# Mutating a minibinder against an RNA polymerase alpha C-terminal domain protein

The target was an RNA polymerase alpha subunit C-terminal domain-containing protein from Nannocystis.

Target sequence: MDERLDTLVEELEISVRSWNILHQAGIVYLGELVQWRPEDLLDRPSSGQKVVNELREYVTSLGFALGMELPEWKRPDGAPVARP

Starting binder sequence: SAEAEAQKLFDLAVKLHRSIPNEGGADEKERKFNELADKLGGSYEEKIKILEALAKRFKEAAKKEPSKALLRQFAKAYLFKLRKKLAAQKAKNQ

Predicted complex (target, then binder):
Amino acid sequence: MDERLDTLVEELEISVRSWNILHQAGIVYLGELVQWRPEDLLDRPSSGQKVVNELREYVTSLGFALGMELPEWKRPDGAPVARP
Amino acid sequence: SAEAEAQKLFDLAVKLHRSIPNEGGADEKERKFNELADKLGGSYEEKIKILEALAKRFKEAAKKEPSKALLRQFAKAYLFKLRKKLAAQKAKNQ
């Protein structure tokens, strides 16, 4: 499993608006973020296409994608994976 | 020193953050944080050291006061901008 998926969302180089949306959704790790689809992120309170575009571009720059299926990845802290 | 400047900015940012109504939203709080950080003098390298120390202080504070997580993100976003400006400056000087 790619160890970068254990990266905390609070450590990502993204806008504060984007971070806050992820934070309010309970998304703590990059491994959680990449499993959310663009449309699910768009539906979040205070979200918008600009936020979704930023997040898509960011995860793509790391070699990931939004909407990935990661059945074997688990949160490092053992809590349930945040889902839509 | 960078640590002394970081402590001064930490204290100011915490006071400002507590004084802003929550209905103002994260964008307004970020704008006011940026106004504080914009008052820093010195080179981009010097400001980066201050902001790195500041972000670290907010990270430690957030362990006890989760509301400080937002302040850390403000510091990191500002730091990212400084690093871009430094990189652009170095490219022009070459």
């Amino acid at each position: 499993m790619d160890e970068r998926l254990d990266t905390l969302v609070e450590e990502l180089e993204i806008s504060v608006r984007s971070w806050n949306i992820l934070h309010q959704a309970g998304i703590v790790y990059l491994g959680e973020l990449v499993q959310w689809r663009p449309e699910d992120l768009l539906d979040r309170p205070s979200s918008g296409q600009k936020v979704v575009n930023e997040l898509r571009e960011y995860v793509t720059s790391l070699g990931f994608a939004l909407g990935m299926e990661l059945p074997e990845w688990k949160r490092p802290d053992g809590a349930p994976v945040a889902r839509p | 020193s960078a640590e002394a400047e970081a402590q001064k900015l930490f204290d100011l940012a915490v006071k400002l953050h507590r004084s802003i109504p929550n209905e103002g939203g994260a964008d307004e709080k970020e704008r006011k944080f940026n106004e504080l950080a914009d008052k820093l003098g010195g080179s981009y390298e010097e400001k980066i050291k201050i902001l790195e120390a500041l972000a670290k202080r907010f990270k430690e504070a957030a362990k006890k006061e989760p509301s400080k997580a937002l302040l850390r993100q403000f510091a990191k976003a500002y730091l990212f901008k400084l690093r871009k400006k430094l990189a652009a400056q170095k490219a022009k000087n070459q």

Nothing was measured in the lab: all structures and effects on binding are computed predictions.

## Step 1: F74I

The F74I variant was predicted to bind much more tightly than the starting design and became the incumbent. On binder helix 4, isoleucine lay against target V16, as phenylalanine had. Binder Q73 left V16 and gained a hydrogen bond to the backbone of target E10. A compact aliphatic side chain may fit against the small valine better than an aromatic ring does.

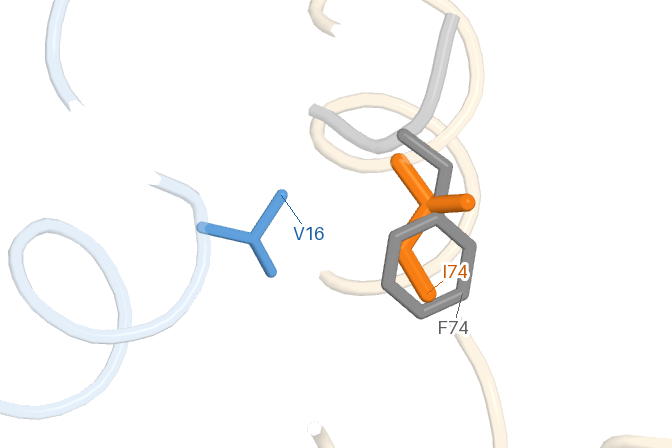
F74I beside target V16, with the old side chain in gray, the new one in orange and the target residue in blue. Dashes in these pictures mark polar contacts in a single prediction; a bond that most other predictions lack is treated as absent in the text.

## Step 2: K76H

K76H, also on helix 4, had a strongly negative predicted effect. The lysine had formed a salt bridge with target E11 and a hydrogen bond to the backbone of target E10. With histidine, the binder could not be placed reliably. Histidine is shorter and mostly neutral, so it probably could not replace a long, charged side chain among these acidic residues.

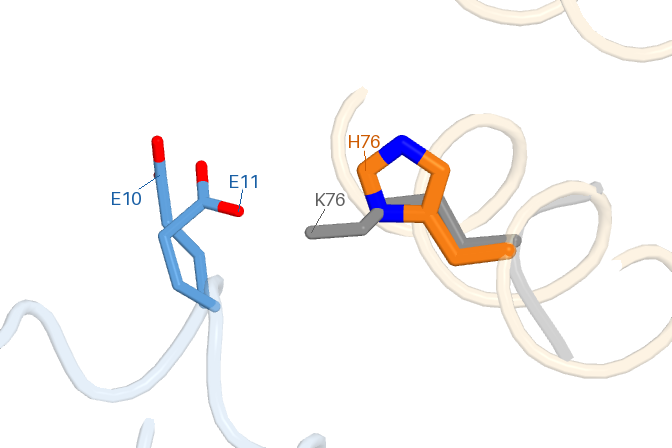
K76H laid onto the earlier design's pose, with target E10 and E11.

## Step 3: Q73L

With Q73L on helix 4, the binder was predicted to bind far more weakly. Glutamine had touched target E10 and W19 and hydrogen-bonded to the E10 backbone, whereas the leucine variant had no dependable binding arrangement. One possible reason is that a bulky nonpolar group sits poorly so near a glutamate.

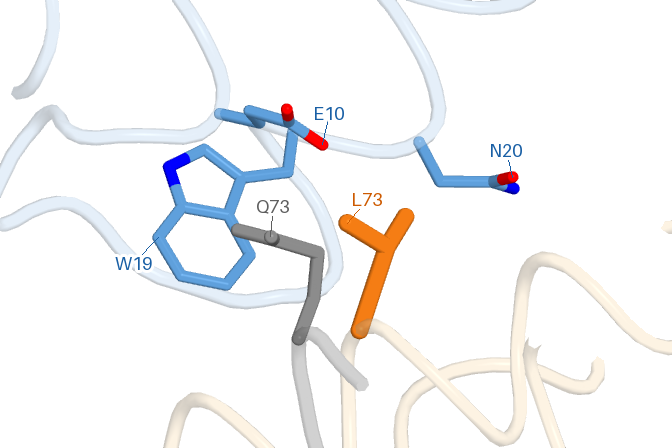
Q73L with target E10, W19 and N20.

## Step 4: L70W

The predicted effect of L70W was negative. Leucine on helix 4 had rested against target W19, but tryptophan only grazed target V16, and the binder shifted. Binder K76 gained contacts with target E11 and E13, while binder E30, A69 and R72 lost their respective contacts with target V16, W19 and E10. The indole was probably too large for the leucine's place.

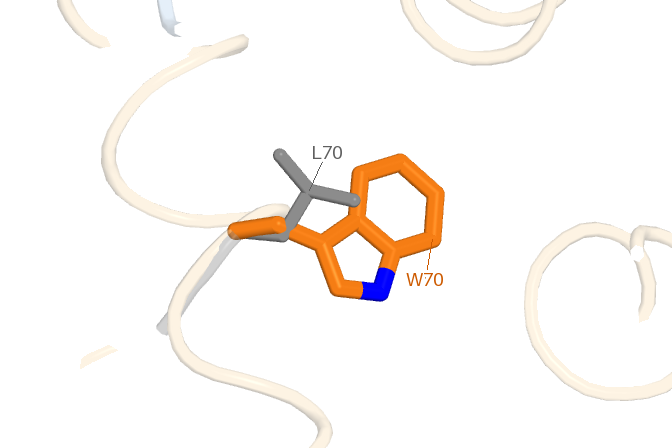
L70W with the old binder laid onto the new pose and no target residue near enough to draw.

## Step 5: Q73A

Q73A left predicted binding about unchanged, and the incumbent kept its glutamine. Alanine still touched target W19 but no longer reached target E10. Binder K76 also lost its hydrogen bond to the E10 backbone, while binder R72 gained one. The glutamine's own hydrogen bond thus looked dispensable, suggesting that leucine's trouble had been its nonpolar bulk.

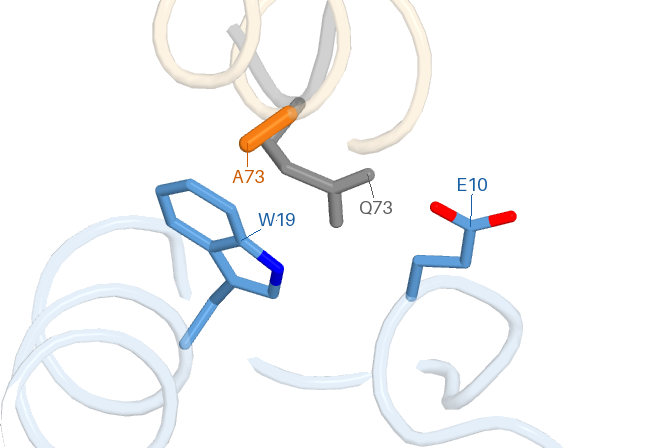
Q73A alongside target E10 and W19.

## Step 6: Q73I

The Q73I variant was predicted to bind more weakly. Isoleucine contacted target V16 and W19 but gave up target E10, and binder R72 lost its salt bridge to target E11. A new hydrogen bond from the binder's G24 backbone to target S46 did not compensate, nor did binder L70 touching target N20. Position 73 seemed to tolerate a small side chain better than a branched hydrophobic one.

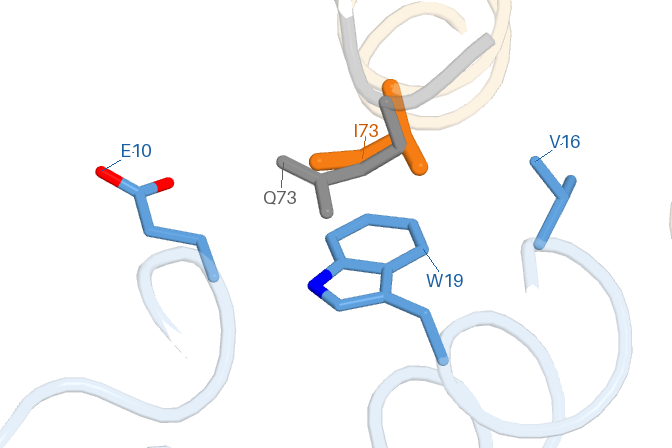
Q73I with target E10, V16 and W19.

## Step 7: K76N

For K76N, the predicted effect was large and negative. No trustworthy complex emerged once the lysine that had engaged target E10 and E11 was gone. Asparagine can donate hydrogen bonds, but like histidine it lacks lysine's reach and firm positive charge, either of which may have mattered.

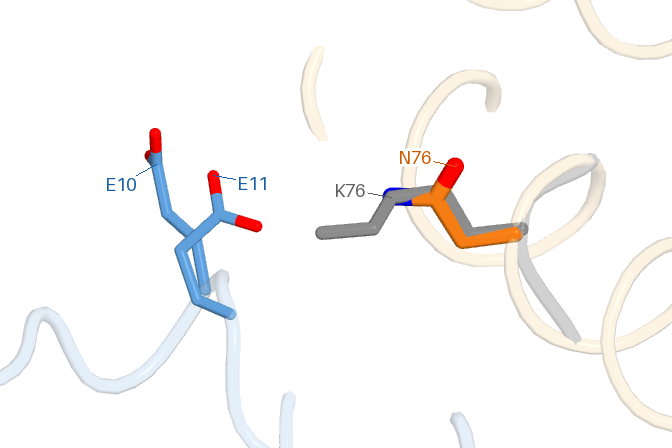
K76N superimposed on the earlier design's pose, with target E10 and E11.

## Step 8: E30V

On binder helix 2, E30V had a strongly negative predicted effect. Valine lay against target V16 just as glutamate had, and binder L70 gained a contact with target N20. These contacts did not explain the drop.

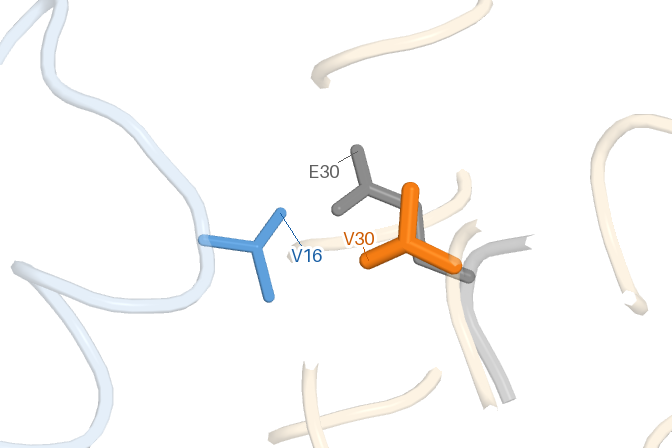
E30V next to target V16.

## Step 9: E30Q

The binder carrying E30Q was predicted to bind much more weakly. Glutamate had touched target V16, while the glutamine variant could not be positioned with any certainty. Because this mutation nearly preserves shape while removing charge, it pointed to a role for the carboxylate itself.

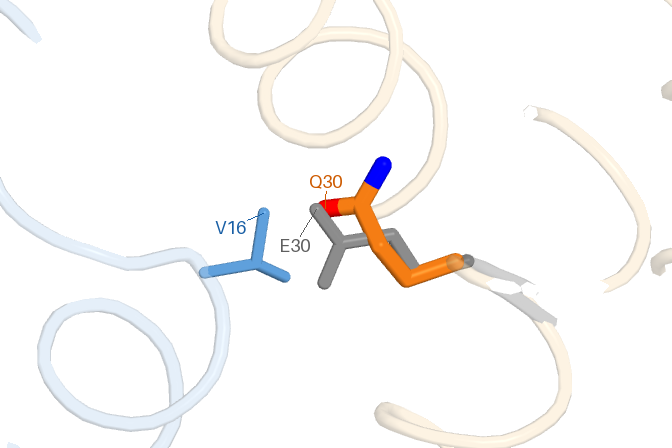
E30Q overlaid on the earlier design's pose, with target V16.

## Step 10: E30I

E30I had a negative predicted effect, milder than that of valine or glutamine. Isoleucine kept the contact with target V16, but binder F80 came away from target E13. Every replacement for E30 had removed its charge, which may have supported the binder's fold or longer-range attraction, although the glutamate showed no salt bridge to the target.

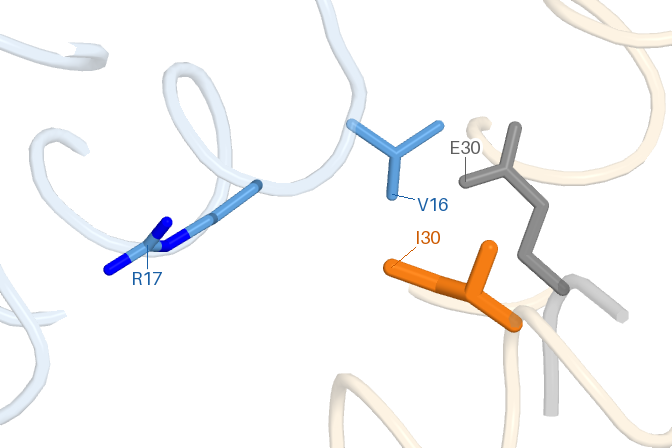
E30I with target V16 and R17.

## Step 11: A69V

The predicted effect of A69V was positive, and it joined F74I in the incumbent. This helix 4 position touched target W19 before and after, and no contacts changed elsewhere. Valine's extra methyl groups plausibly covered more of the indole without disturbing their neighbors.

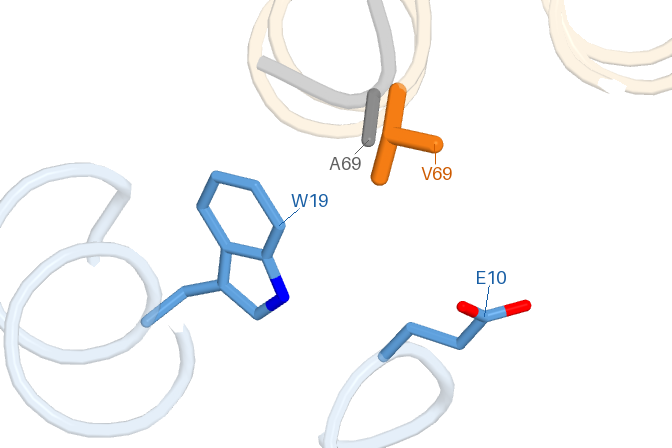
A69V alongside target E10 and W19.

## Step 12: R72K

With R72K on helix 4, the design was predicted to bind more weakly. Lysine retained arginine's salt bridges to target E10 and E11, so the contacts alone gave no explanation. Arginine's broad guanidinium group may span neighboring carboxylates with better geometry than an amine can.

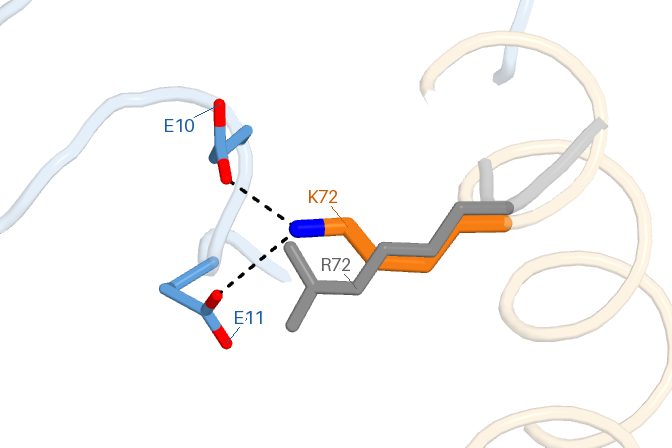
R72K with target E10 and E11.

## Step 13: A77L

A77L was roughly neutral for predicted binding and was not kept. Alanine on helix 4 had only brushed target V16; leucine made fuller contact, and the binder moved. Binder E23 gained a hydrogen bond to target S46, and binder D27 and L70 met target R17 and V16, respectively. However, binder R72 lost its salt bridge to target E11, and binder K76 its hydrogen bond to the target's E10 backbone. Gains and losses apparently canceled.

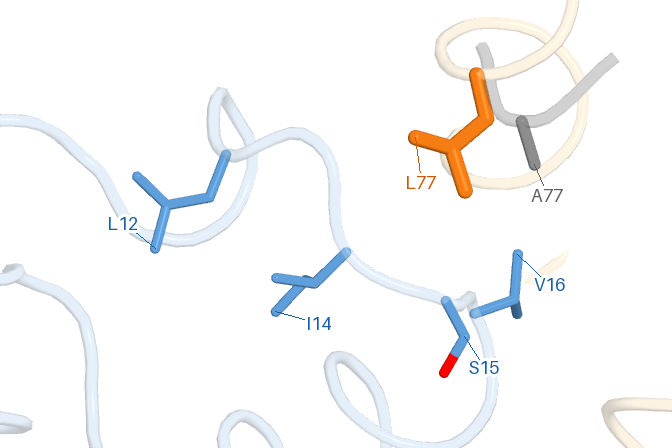
A77L with target L12, I14, S15 and V16.

## Step 14: I74T

I74T had a large negative predicted effect. Isoleucine had sat against target V16, but threonine yielded no credible model of the complex. Threonine keeps the beta branch while being smaller and polar, so this site probably needed a fully hydrophobic partner for the valine.

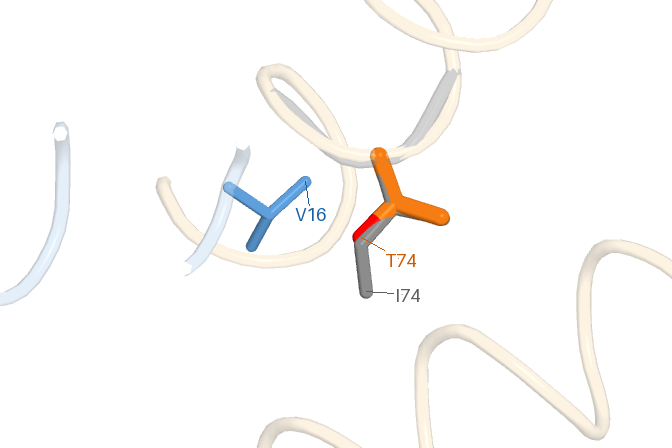
I74T laid onto the earlier design's pose, with target V16.

## Step 15: R72Y

The R72Y variant was predicted to bind far more weakly. Tyrosine touched target E11 and hydrogen-bonded to it, replacing arginine's salt bridges to target E10 and E11. Binder K76 also lost its salt bridge to E11, though binder K59 gained one. Together with R72K, this suggested that both the charge and the shape of arginine mattered.

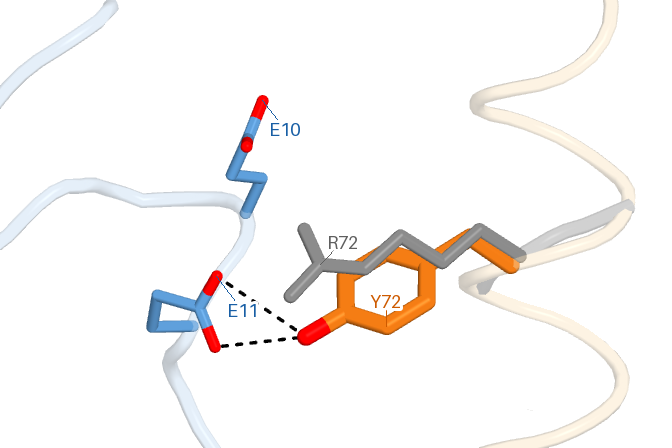
R72Y beside target E10 and E11.

## Step 16: A26V

With A26V on helix 2, the binder was predicted to bind more tightly, and the mutation was carried forward with F74I and A69V. Alanine had scarcely reached target N20, whereas valine settled against it, with no changes elsewhere. The modest added volume likely closed a gap.

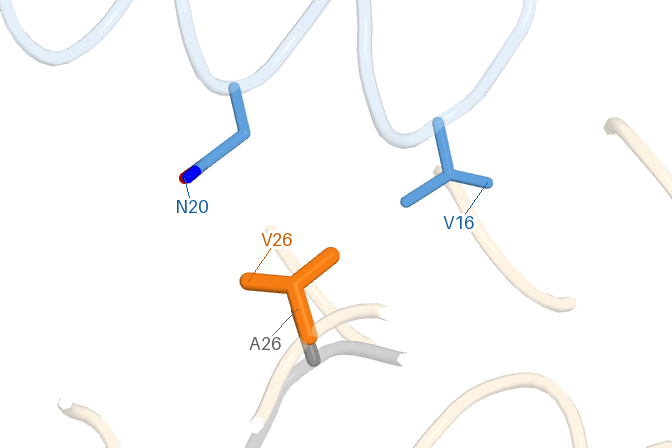
A26V with target V16 and N20.

## Step 17: A77R

A77R made little difference to predicted binding, so the incumbent stood. Arginine lay against target V16, which alanine had hardly reached. Binder K76 gained a salt bridge to target E10 as binder R72 lost its own to target E11. As with leucine, a larger residue here seemed only to trade one interaction for another.

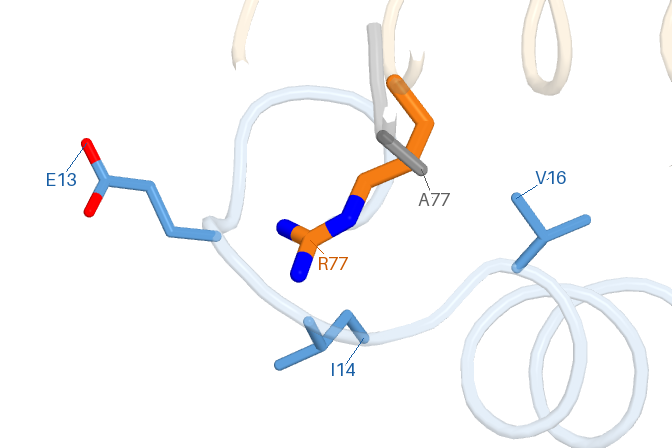
A77R with target E13, I14 and V16.

## Step 18: F80M

F80M on helix 4 had a positive predicted effect and entered the incumbent. Methionine kept phenylalanine's contact with target E13. Binder K76 exchanged its salt bridge to target E11 for a hydrogen bond to the backbone of target L12, and K59 on binder helix 3 paired with E11 instead. Binder Q73 lost its hydrogen bond to the target's E10 backbone. The flexible methionine may have let these polar groups settle more favorably.

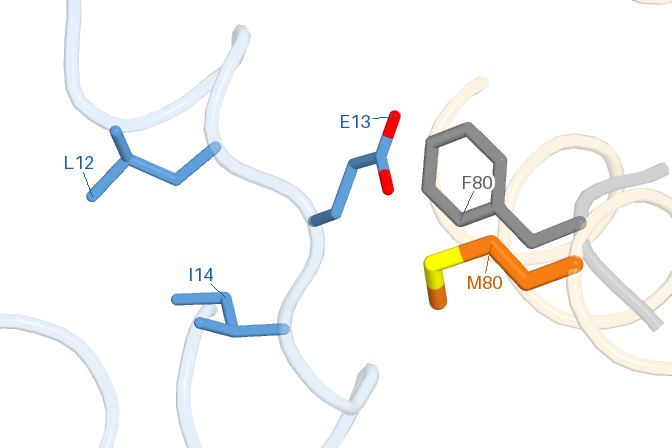
F80M alongside target L12, E13 and I14.

## Step 19: K56E

Predicted binding was about the same with K56E, which was not adopted. Neither lysine nor glutamate at this helix 3 position made a consistent contact with the target, which probably explains why reversing the charge mattered so little.

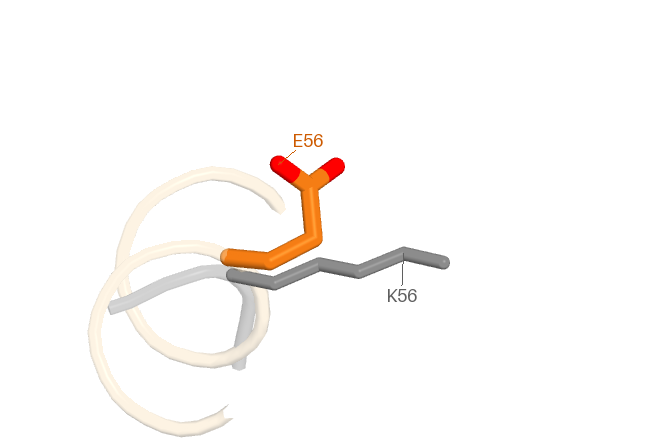
K56E, with no target residue close enough to draw.

## The final design: A26V, A69V, F74I and F80M

The best design overall was the incumbent from step 18. It was predicted to bind much more tightly than the starting binder, and its interface was modelled with confidence.

Final binder sequence: SAEAEAQKLFDLAVKLHRSIPNEGGVDEKERKFNELADKLGGSYEEKIKILEALAKRFKEAAKKEPSKVLLRQIAKAYLMKLRKKLAAQKAKNQ

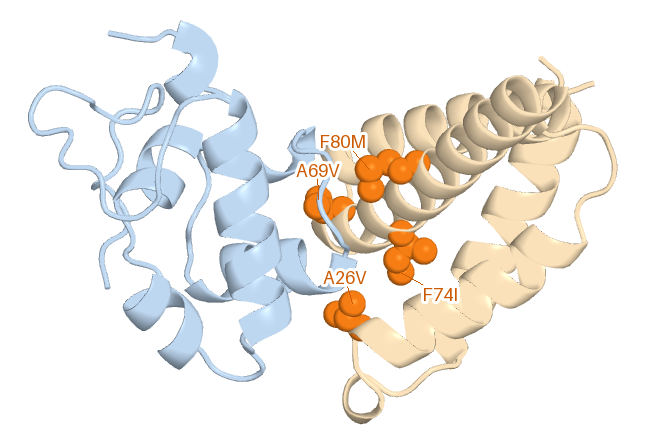
The whole final complex, with the target in pale blue, the binder in pale orange and the side chains changed by A26V, A69V, F74I and F80M as orange spheres.

## What this target wants from a binder

The predictions favored an interface carried by binder helix 4, with support from helix 2. Around target V16, W19 and N20, they preferred moderately sized aliphatic side chains on the binder: I74 against V16, V69 and L70 against W19, and V26 against V16 and N20. Binder E30 was an exception, since glutamate beat every replacement tried even though its visible partner was the nonpolar V16.

Along the target's acidic stretch, the predictions favored long, positively charged side chains. Binder R72 paired with target E10 and E11, binder K59 paired with E11, and binder K76 hydrogen-bonded to the backbone of target E10 and L12. Against target E13, methionine was preferred to phenylalanine at binder position 80.

The changes to avoid, by these predictions, were tryptophan at binder position 70, an aromatic ring or a small polar residue at 74, branched hydrophobic residues at 73, and giving up E30, R72 or K76, even for a similar residue. Enlarging position 77, trimming 73 to alanine and reversing the charge at 56 brought no clear predicted gain.